The target is the sporulation transcriptional regulator SpoIIID from Bacillota.

Target sequence: MRDYIEERAVEIADYIIENSATVRQTAKQFRISKSTVHKDVTERLLQINPSLAQEARKVLDMNKSERHIRGGMATREKYLHQHLRQM

Starting binder sequence: SVDLEEAAEFLEELADEVSGDEEALFLIEDLSDLVDMAEERDPRDLLRQLRRLRRRFRRYVRRNGAREPIIIAMVIMPDLREYLEAKANQ

Predicted structure:
């Protein structure tokens, strides 16, 4: 018999695959932390269904590769200036 | 004042930069969770969680040194704390 946490890992993976969901979207949907989403898909699901874990990982990687970093450079510079005061 | 959505989006980008370092990844994503909850959850509870998270960040830096994505994420924490403190006083 699979425990509740293992059943959640499968549900999370199915949600990611069916909706092309990001980790952030998934965490909000299940009302859990983003780190729990990562652990469910990587650590827990690999022990249960490695093929499903790989499929969910591919979706997460695809979402990551589609993200653009251009806007983040200006924001990064802003926060780096704040940091110089703390060094 | 802090722009919560800007901070959340930027933390997602920082998380991408450290995805090969699981400990750093979870630190940044836990901070992103607090930013995402800041408007909807009890600010006193979030302040307690933020204090605990700050200790985890400091421990990471002590053990592993100051990595740029972690340092930048830590700069966001005072802004989030100020937002939550103001909200707790409403």
């Amino acid at each position: 018999m699979r425990d509740y946490i293992e059943e959640r890992a499968v549900e999370i993976a199915d949600y990611i695959i069916e909706n092309s969901a990001t980790v952030r979207q998934t965490a909000k949907q299940f009302r859990i932390s983003k780190s729990t989403v990562h652990k469910d898909v990587t650590e827990r699901l690999l022990q249960i269904n490695p093929s499903l874990a790989q499929e969910a990982r591919k979706v997460l990687d695809m979402n990551k590769s589609e993200r653009h970093i251009r806007g983040g450079m200006a924001t990064r510079e802003k926060y780096l200036h704040q940091h110089l005061r703390q060094m | 004042s802090v722009d919560l959505e800007e901070a959340a989006e930027f933390l997602e980008e920082l998380a991408d930069e450290v995805s090969g370092d699981e400990e750093a990844l979870f630190l940044i994503e836990d901070l992103s969770d607090l930013v995402d909850m800041a408007e909807e959850r009890d600010p006193r509870d979030l302040l307690r969680q933020l204090r605990r998270l700050r200790r985890r960040f400091r421990r990471y830096v002590r053990r592993n040194g100051a990595r740029e994505p972690i340092i930048i994420a830590m700069v966001i924490m005072p802004d989030l704390r100020e937002y939550l403190e103001a909200k707790a006083n409403q």

All structures and binding outcomes here are computed predictions, not measurements.

## Variant 1

F26M + D30E, both in binder helix 2, ranks worse than the starting design, which remains the reference. Phe26 rests against the target's Ser35, His38 and Lys39, while Asp30 only grazes Ser35. The variant cannot be placed reliably on the target, so its contacts are unknown and neither substitution can be singled out.

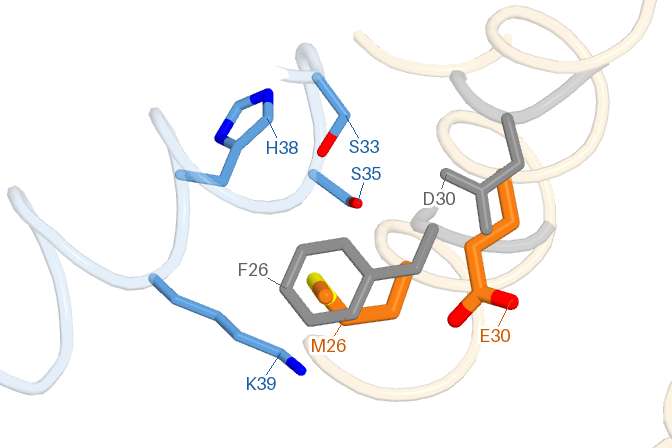
F26M + D30E near the target's Ser35, His38 and Lys39, with old side chains gray, new ones orange and target residues blue. Dashes in these pictures mark polar contacts in a single prediction; the description keeps to bonds found in a majority of the models.

## Variant 2

L25F, in helix 2, scores about level with the reference and is not kept. Leucine and phenylalanine both lie against the target's His38, so the larger ring appears to add little. Elsewhere, salt bridges rearrange without net benefit.

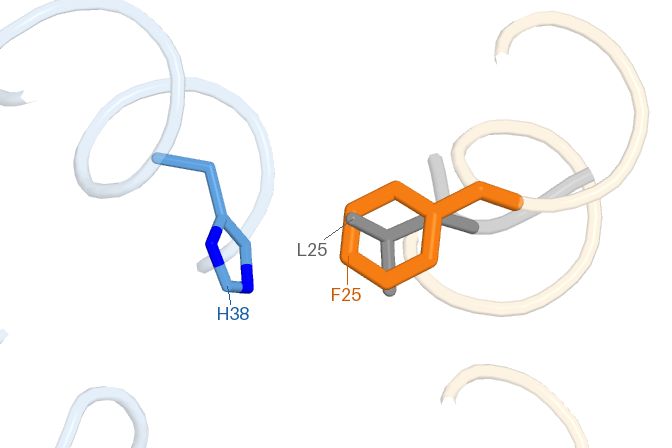
L25F beside the target's His38.

## Variant 3

E12F + I71V + I76M underperforms in silico and is dropped. Glu12, in helix 1, touches the target's Arg24 and pairs with Arg67. In helix 4, Ile71 meets the target's His83, and Ile76 its Tyr79. No dependable binding geometry emerges. Losing a carboxylate between arginines is a plausible cause, but it is not isolated.

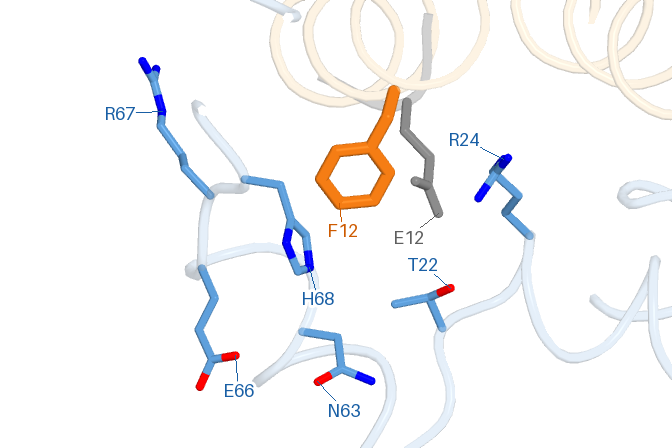
E12F with the target's Arg24, Arg67 and neighbors.

## Variant 4

D30S, in helix 2, is predicted to be harmful, so Asp30 stays. The variant's placement is uncertain, and the aspartate's marginal contact with the target's Ser35 does not explain the loss.

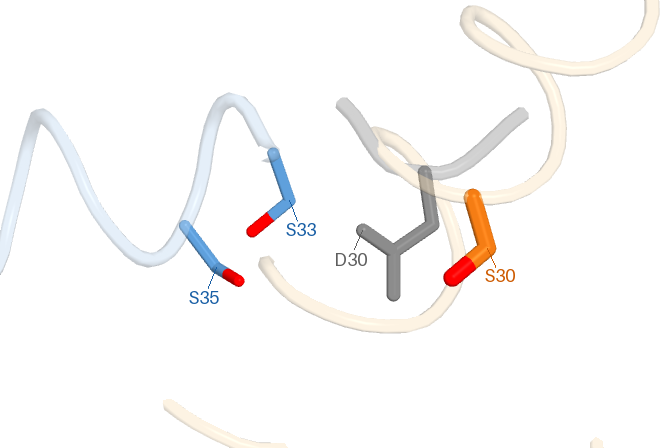
D30S near the target's Ser33 and Ser35.

## Variant 5

With D33S + D36Q in helix 2, computed binding goes down, and the reference stands. Asp33 engages both the backbone and the charged side chain of the target's Lys34, while Asp36 forms salt bridges with Arg24 and Lys34. The variant has no trustworthy modelled position, probably because neutral side chains suit this basic patch poorly.

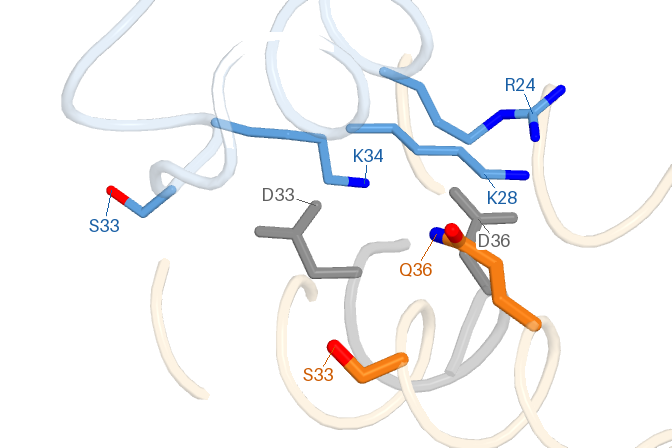
D33S + D36Q with the target's Arg24, Lys28, Ser33 and Lys34.

## Variant 6

D16Q, in helix 1, scores below the reference and is discarded. Asp16 lies against the target's Lys64 and forms a salt bridge with Arg67. Glutamine leaves the complex poorly defined, suggesting that a longer, neutral amide cannot replace that charge pairing.

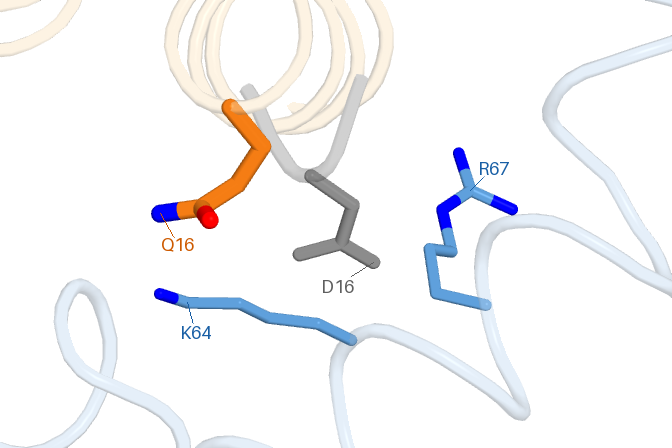
D16Q beside the target's Lys64 and Arg67.

## Variant 7

F10M, in helix 1, ranks better and becomes the reference. Phe10 covers the target's Gly72, Thr75, Arg76 and Tyr79. Methionine keeps all but Gly72, and the binder's Glu6 gains a hydrogen bond to Tyr79. A flexible hydrophobic chain may fit this surface more easily than a rigid ring.

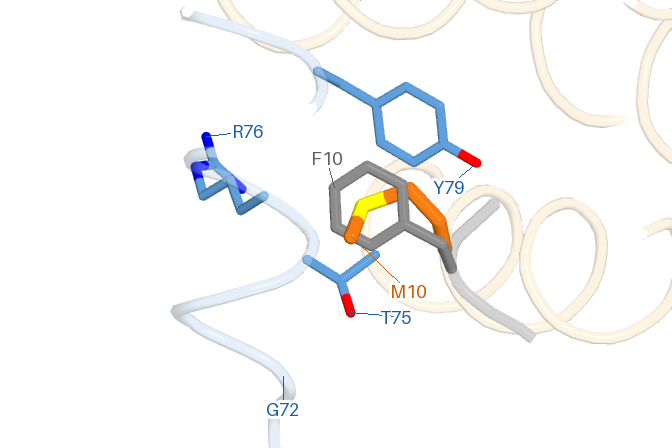
F10M against the target's Gly72, Thr75, Arg76 and Tyr79.

## Variant 8

S19E, in the loop after helix 1, is predicted to be helpful and is carried forward. Serine makes only glancing contact with the target's Lys64 in the reference, whereas glutamate forms salt bridges with Arg57 and Lys64. The added reach and charge apparently outweigh any repulsion from the target's nearby Asp61.

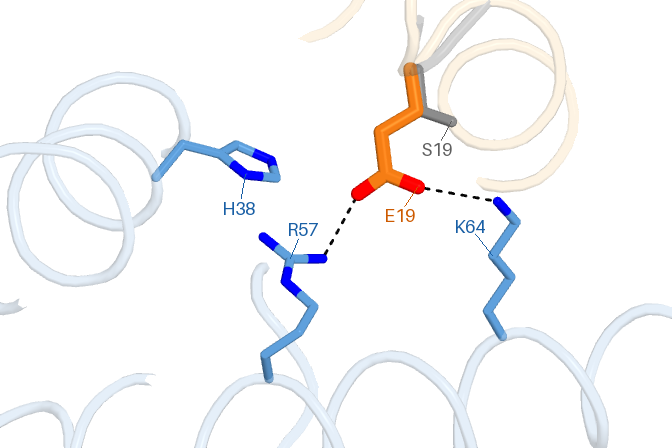
S19E with the target's His38, Arg57 and Lys64.

## Variant 9

D79N, in helix 4, outperforms the reference in silico and replaces it. Aspartate merely brushes the target's Tyr79 and Gln82, while asparagine hydrogen-bonds to Gln82. An amide can both donate and accept hydrogen bonds, which may suit this uncharged partner.

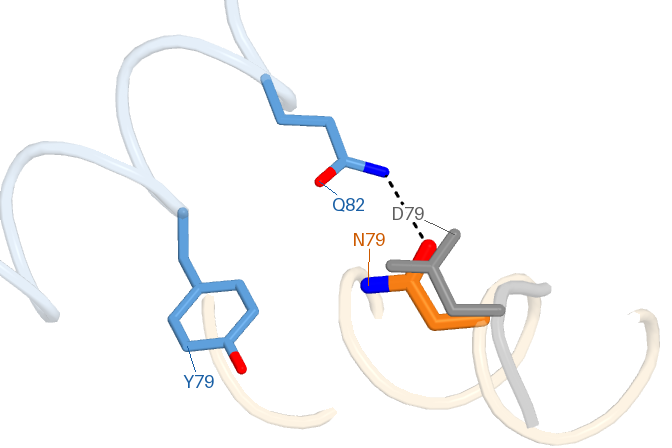
D79N beside the target's Tyr79 and Gln82.

## Variant 10

Computed binding goes up with A7Q + E13Y + E29Y, and all three substitutions are kept. In helix 1, Gln7 skims the target's Tyr79 as alanine did, and Tyr13, like the glutamate before it, makes only faint contacts around Arg67. In helix 2, Tyr29 gives up glutamate's hydrogen bond to the target's His38 but still lies along Lys34 and His38 and now reaches Val23.

The binder's Glu22 gains a hydrogen bond to His38, while its Glu6 and Asn79 lose theirs to the target's Tyr79 and Gln82. Broader nonpolar contact from Tyr29 could contribute, but the credit belongs to the set.

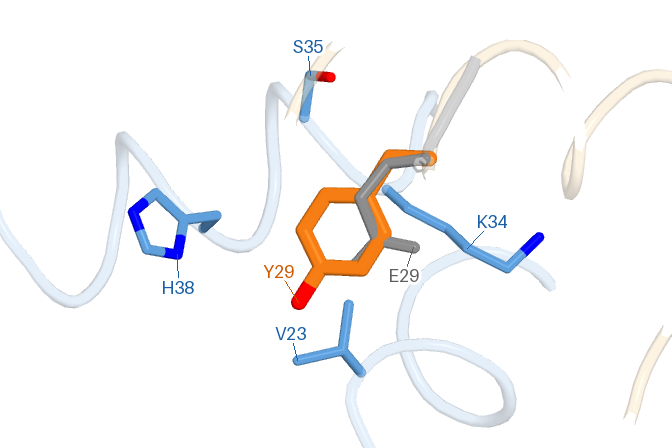
E29Y with the target's Val23, Lys34, Ser35 and His38.

## Variant 11

I76M, in helix 4, is predicted to be harmless but no improvement, and Ile76 stays. Either side chain sits against the target's Tyr79, although the binder's Asp30 and Asp33 lose hydrogen bonds in the variant. This tolerance suggests that variant 3 suffered mainly from its other substitutions, though the reference has changed since.

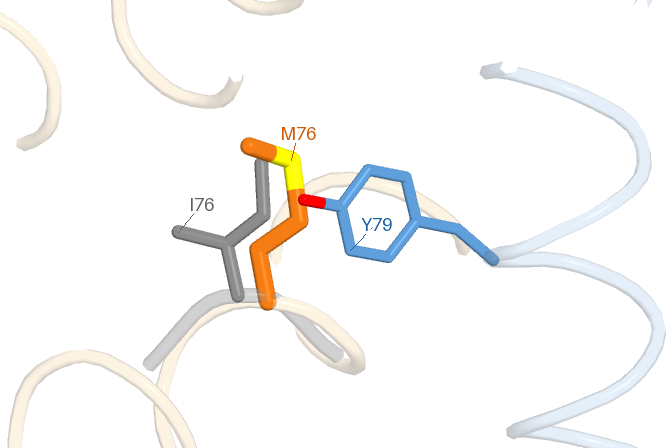
I76M against the target's Tyr79.

## Variant 12

E17D, in helix 1, ranks about the same and is not adopted. The shorter acid keeps the salt bridge to the target's Arg76, so length seems to matter little here. The binder's Tyr13 settles against the target's Arg67 and Gly71 without improving the result.

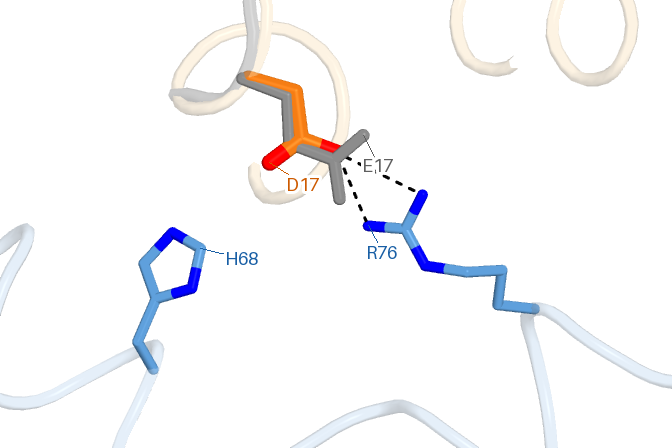
E17D near the target's His68 and Arg76.

## Variant 13

D33L, in helix 2, scores far below the reference and is rejected. Asp33 sits against the target's Ser33, accepts a backbone hydrogen bond from Lys34 and pairs with that lysine's charge. Leucine can make neither polar interaction, which likely explains why no reliable complex is predicted.

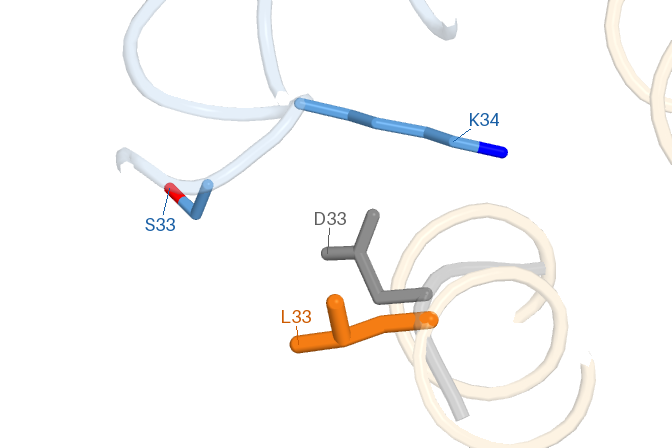
D33L beside the target's Ser33 and Lys34.

## Variant 14

E6D + D33N ranks far worse, leaving the reference unchanged. In helix 1, Asp6 keeps the salt bridge to the target's Lys78 and gains a hydrogen bond to Tyr79, but loses contact with Thr75. In helix 2, Asn33 still hydrogen-bonds to the target's Lys34 but cannot form the salt bridge, and the binder's Asp30 loses its bond to Ser35. E6D may contribute, yet the decline with serine, leucine and asparagine at position 33 points to a need for negative charge there.

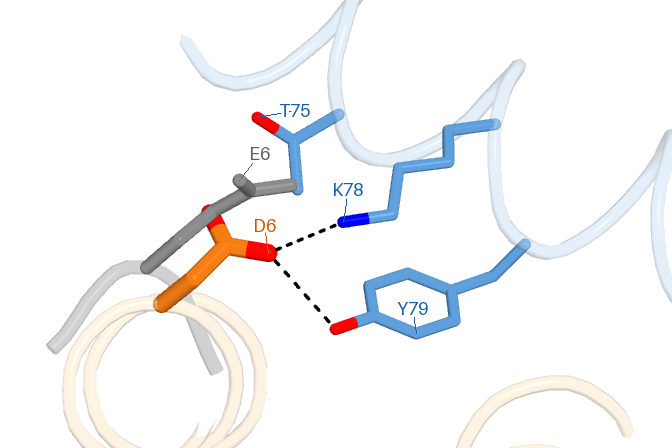
E6D with the target's Thr75, Lys78 and Tyr79.

## Variant 15

E12Q + D36E + E68D underperforms in silico and is set aside. Gln12, in helix 1, still touches the target's Arg67 but loses the salt bridge, along with contact to Arg24. Glu36, in helix 2, keeps the bridges to the target's Arg24 and Lys34. Asp68, in helix 4, still pairs with the target's Arg76 but no longer reaches Leu80. The lost charge at position 12 would fit variant 3, though the other substitutions may share the blame.

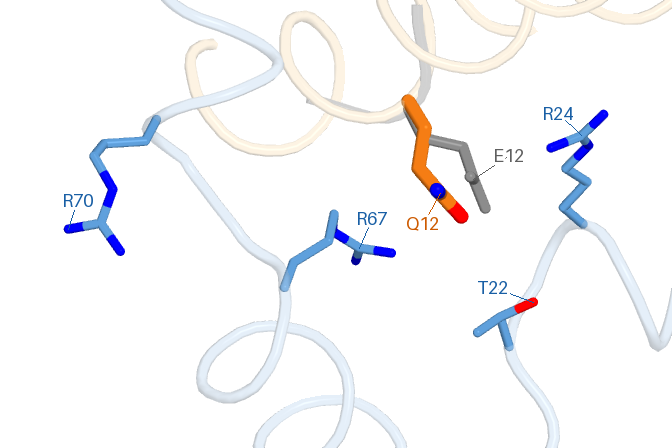
E12Q with the target's Thr22, Arg24, Arg67 and Arg70.

## Variant 16

P69Q + P78N, both in helix 4, scores above the reference and is kept. Neither proline has a lasting target contact, and Gln69 and Asn78 only graze the target's Arg76 and Gln86, respectively. The binder's Glu6 and Asn79 regain their hydrogen bonds, and its Gln7 closes onto the target's Tyr79. Proline lacks the backbone NH that helices use for hydrogen bonding, so the benefit may come indirectly from a more regular helix.

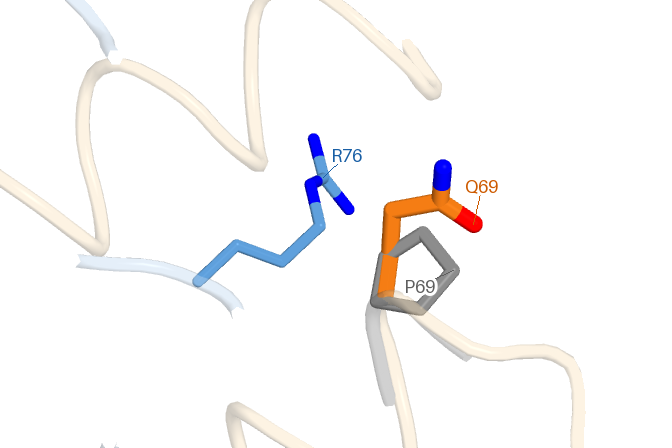
P69Q near the target's Arg76.

## The final design

Variant 16 is the overall best. It ranks far better than the start, has a confidently predicted interface, and carries A7Q + F10M + E13Y + S19E + E29Y + P69Q + P78N + D79N.

Final binder sequence: SVDLEEQAEMLEYLADEVEGDEEALFLIYDLSDLVDMAEERDPRDLLRQLRRLRRRFRRYVRRNGAREQIIIAMVIMNNLREYLEAKANQ

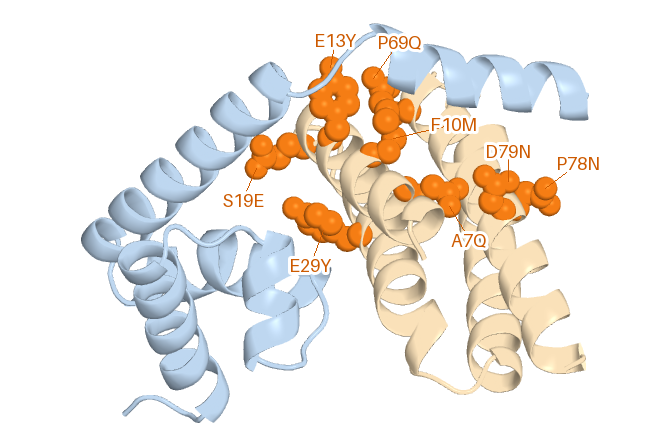
The final complex, with the target pale blue, the binder pale orange and side chains that differ from the start as orange spheres.

## What the target wants

The predictions favor acidic side chains facing the target's lysines and arginines. The strongest case is binder Asp33 at Lys34, with single substitutions also supporting Asp16 at Arg67 and Glu19 at Lys64. Binder Glu12 and Asp36 near the target's Arg24, and Glu6 at its Lys78, appear worth keeping, though they were changed only in combinations. Binder Glu17 and Glu68 pair with the target's Arg76, and either acid serves at position 17.

Nonpolar and aromatic side chains carry the rest of the modelled interface. Binder Leu25, Phe26 and Tyr29 gather around the target's His38, while Met10, Ile71, Ile72, Val75 and Ile76 cover the helix running from the target's Thr75 to His83. Methionine is favored over phenylalanine at binder position 10, and an amide over an acid at position 79, facing the target's Gln82. Replacing the helix 4 prolines together is also favored.

The main change to avoid is neutralizing a salt-bridging acid, even with a similarly shaped amide. Binder Asp30, which hydrogen-bonds to the target's Ser35 in the final model, is also best left alone. Hydrophobic swaps at binder positions 25 and 76 bring no predicted gain.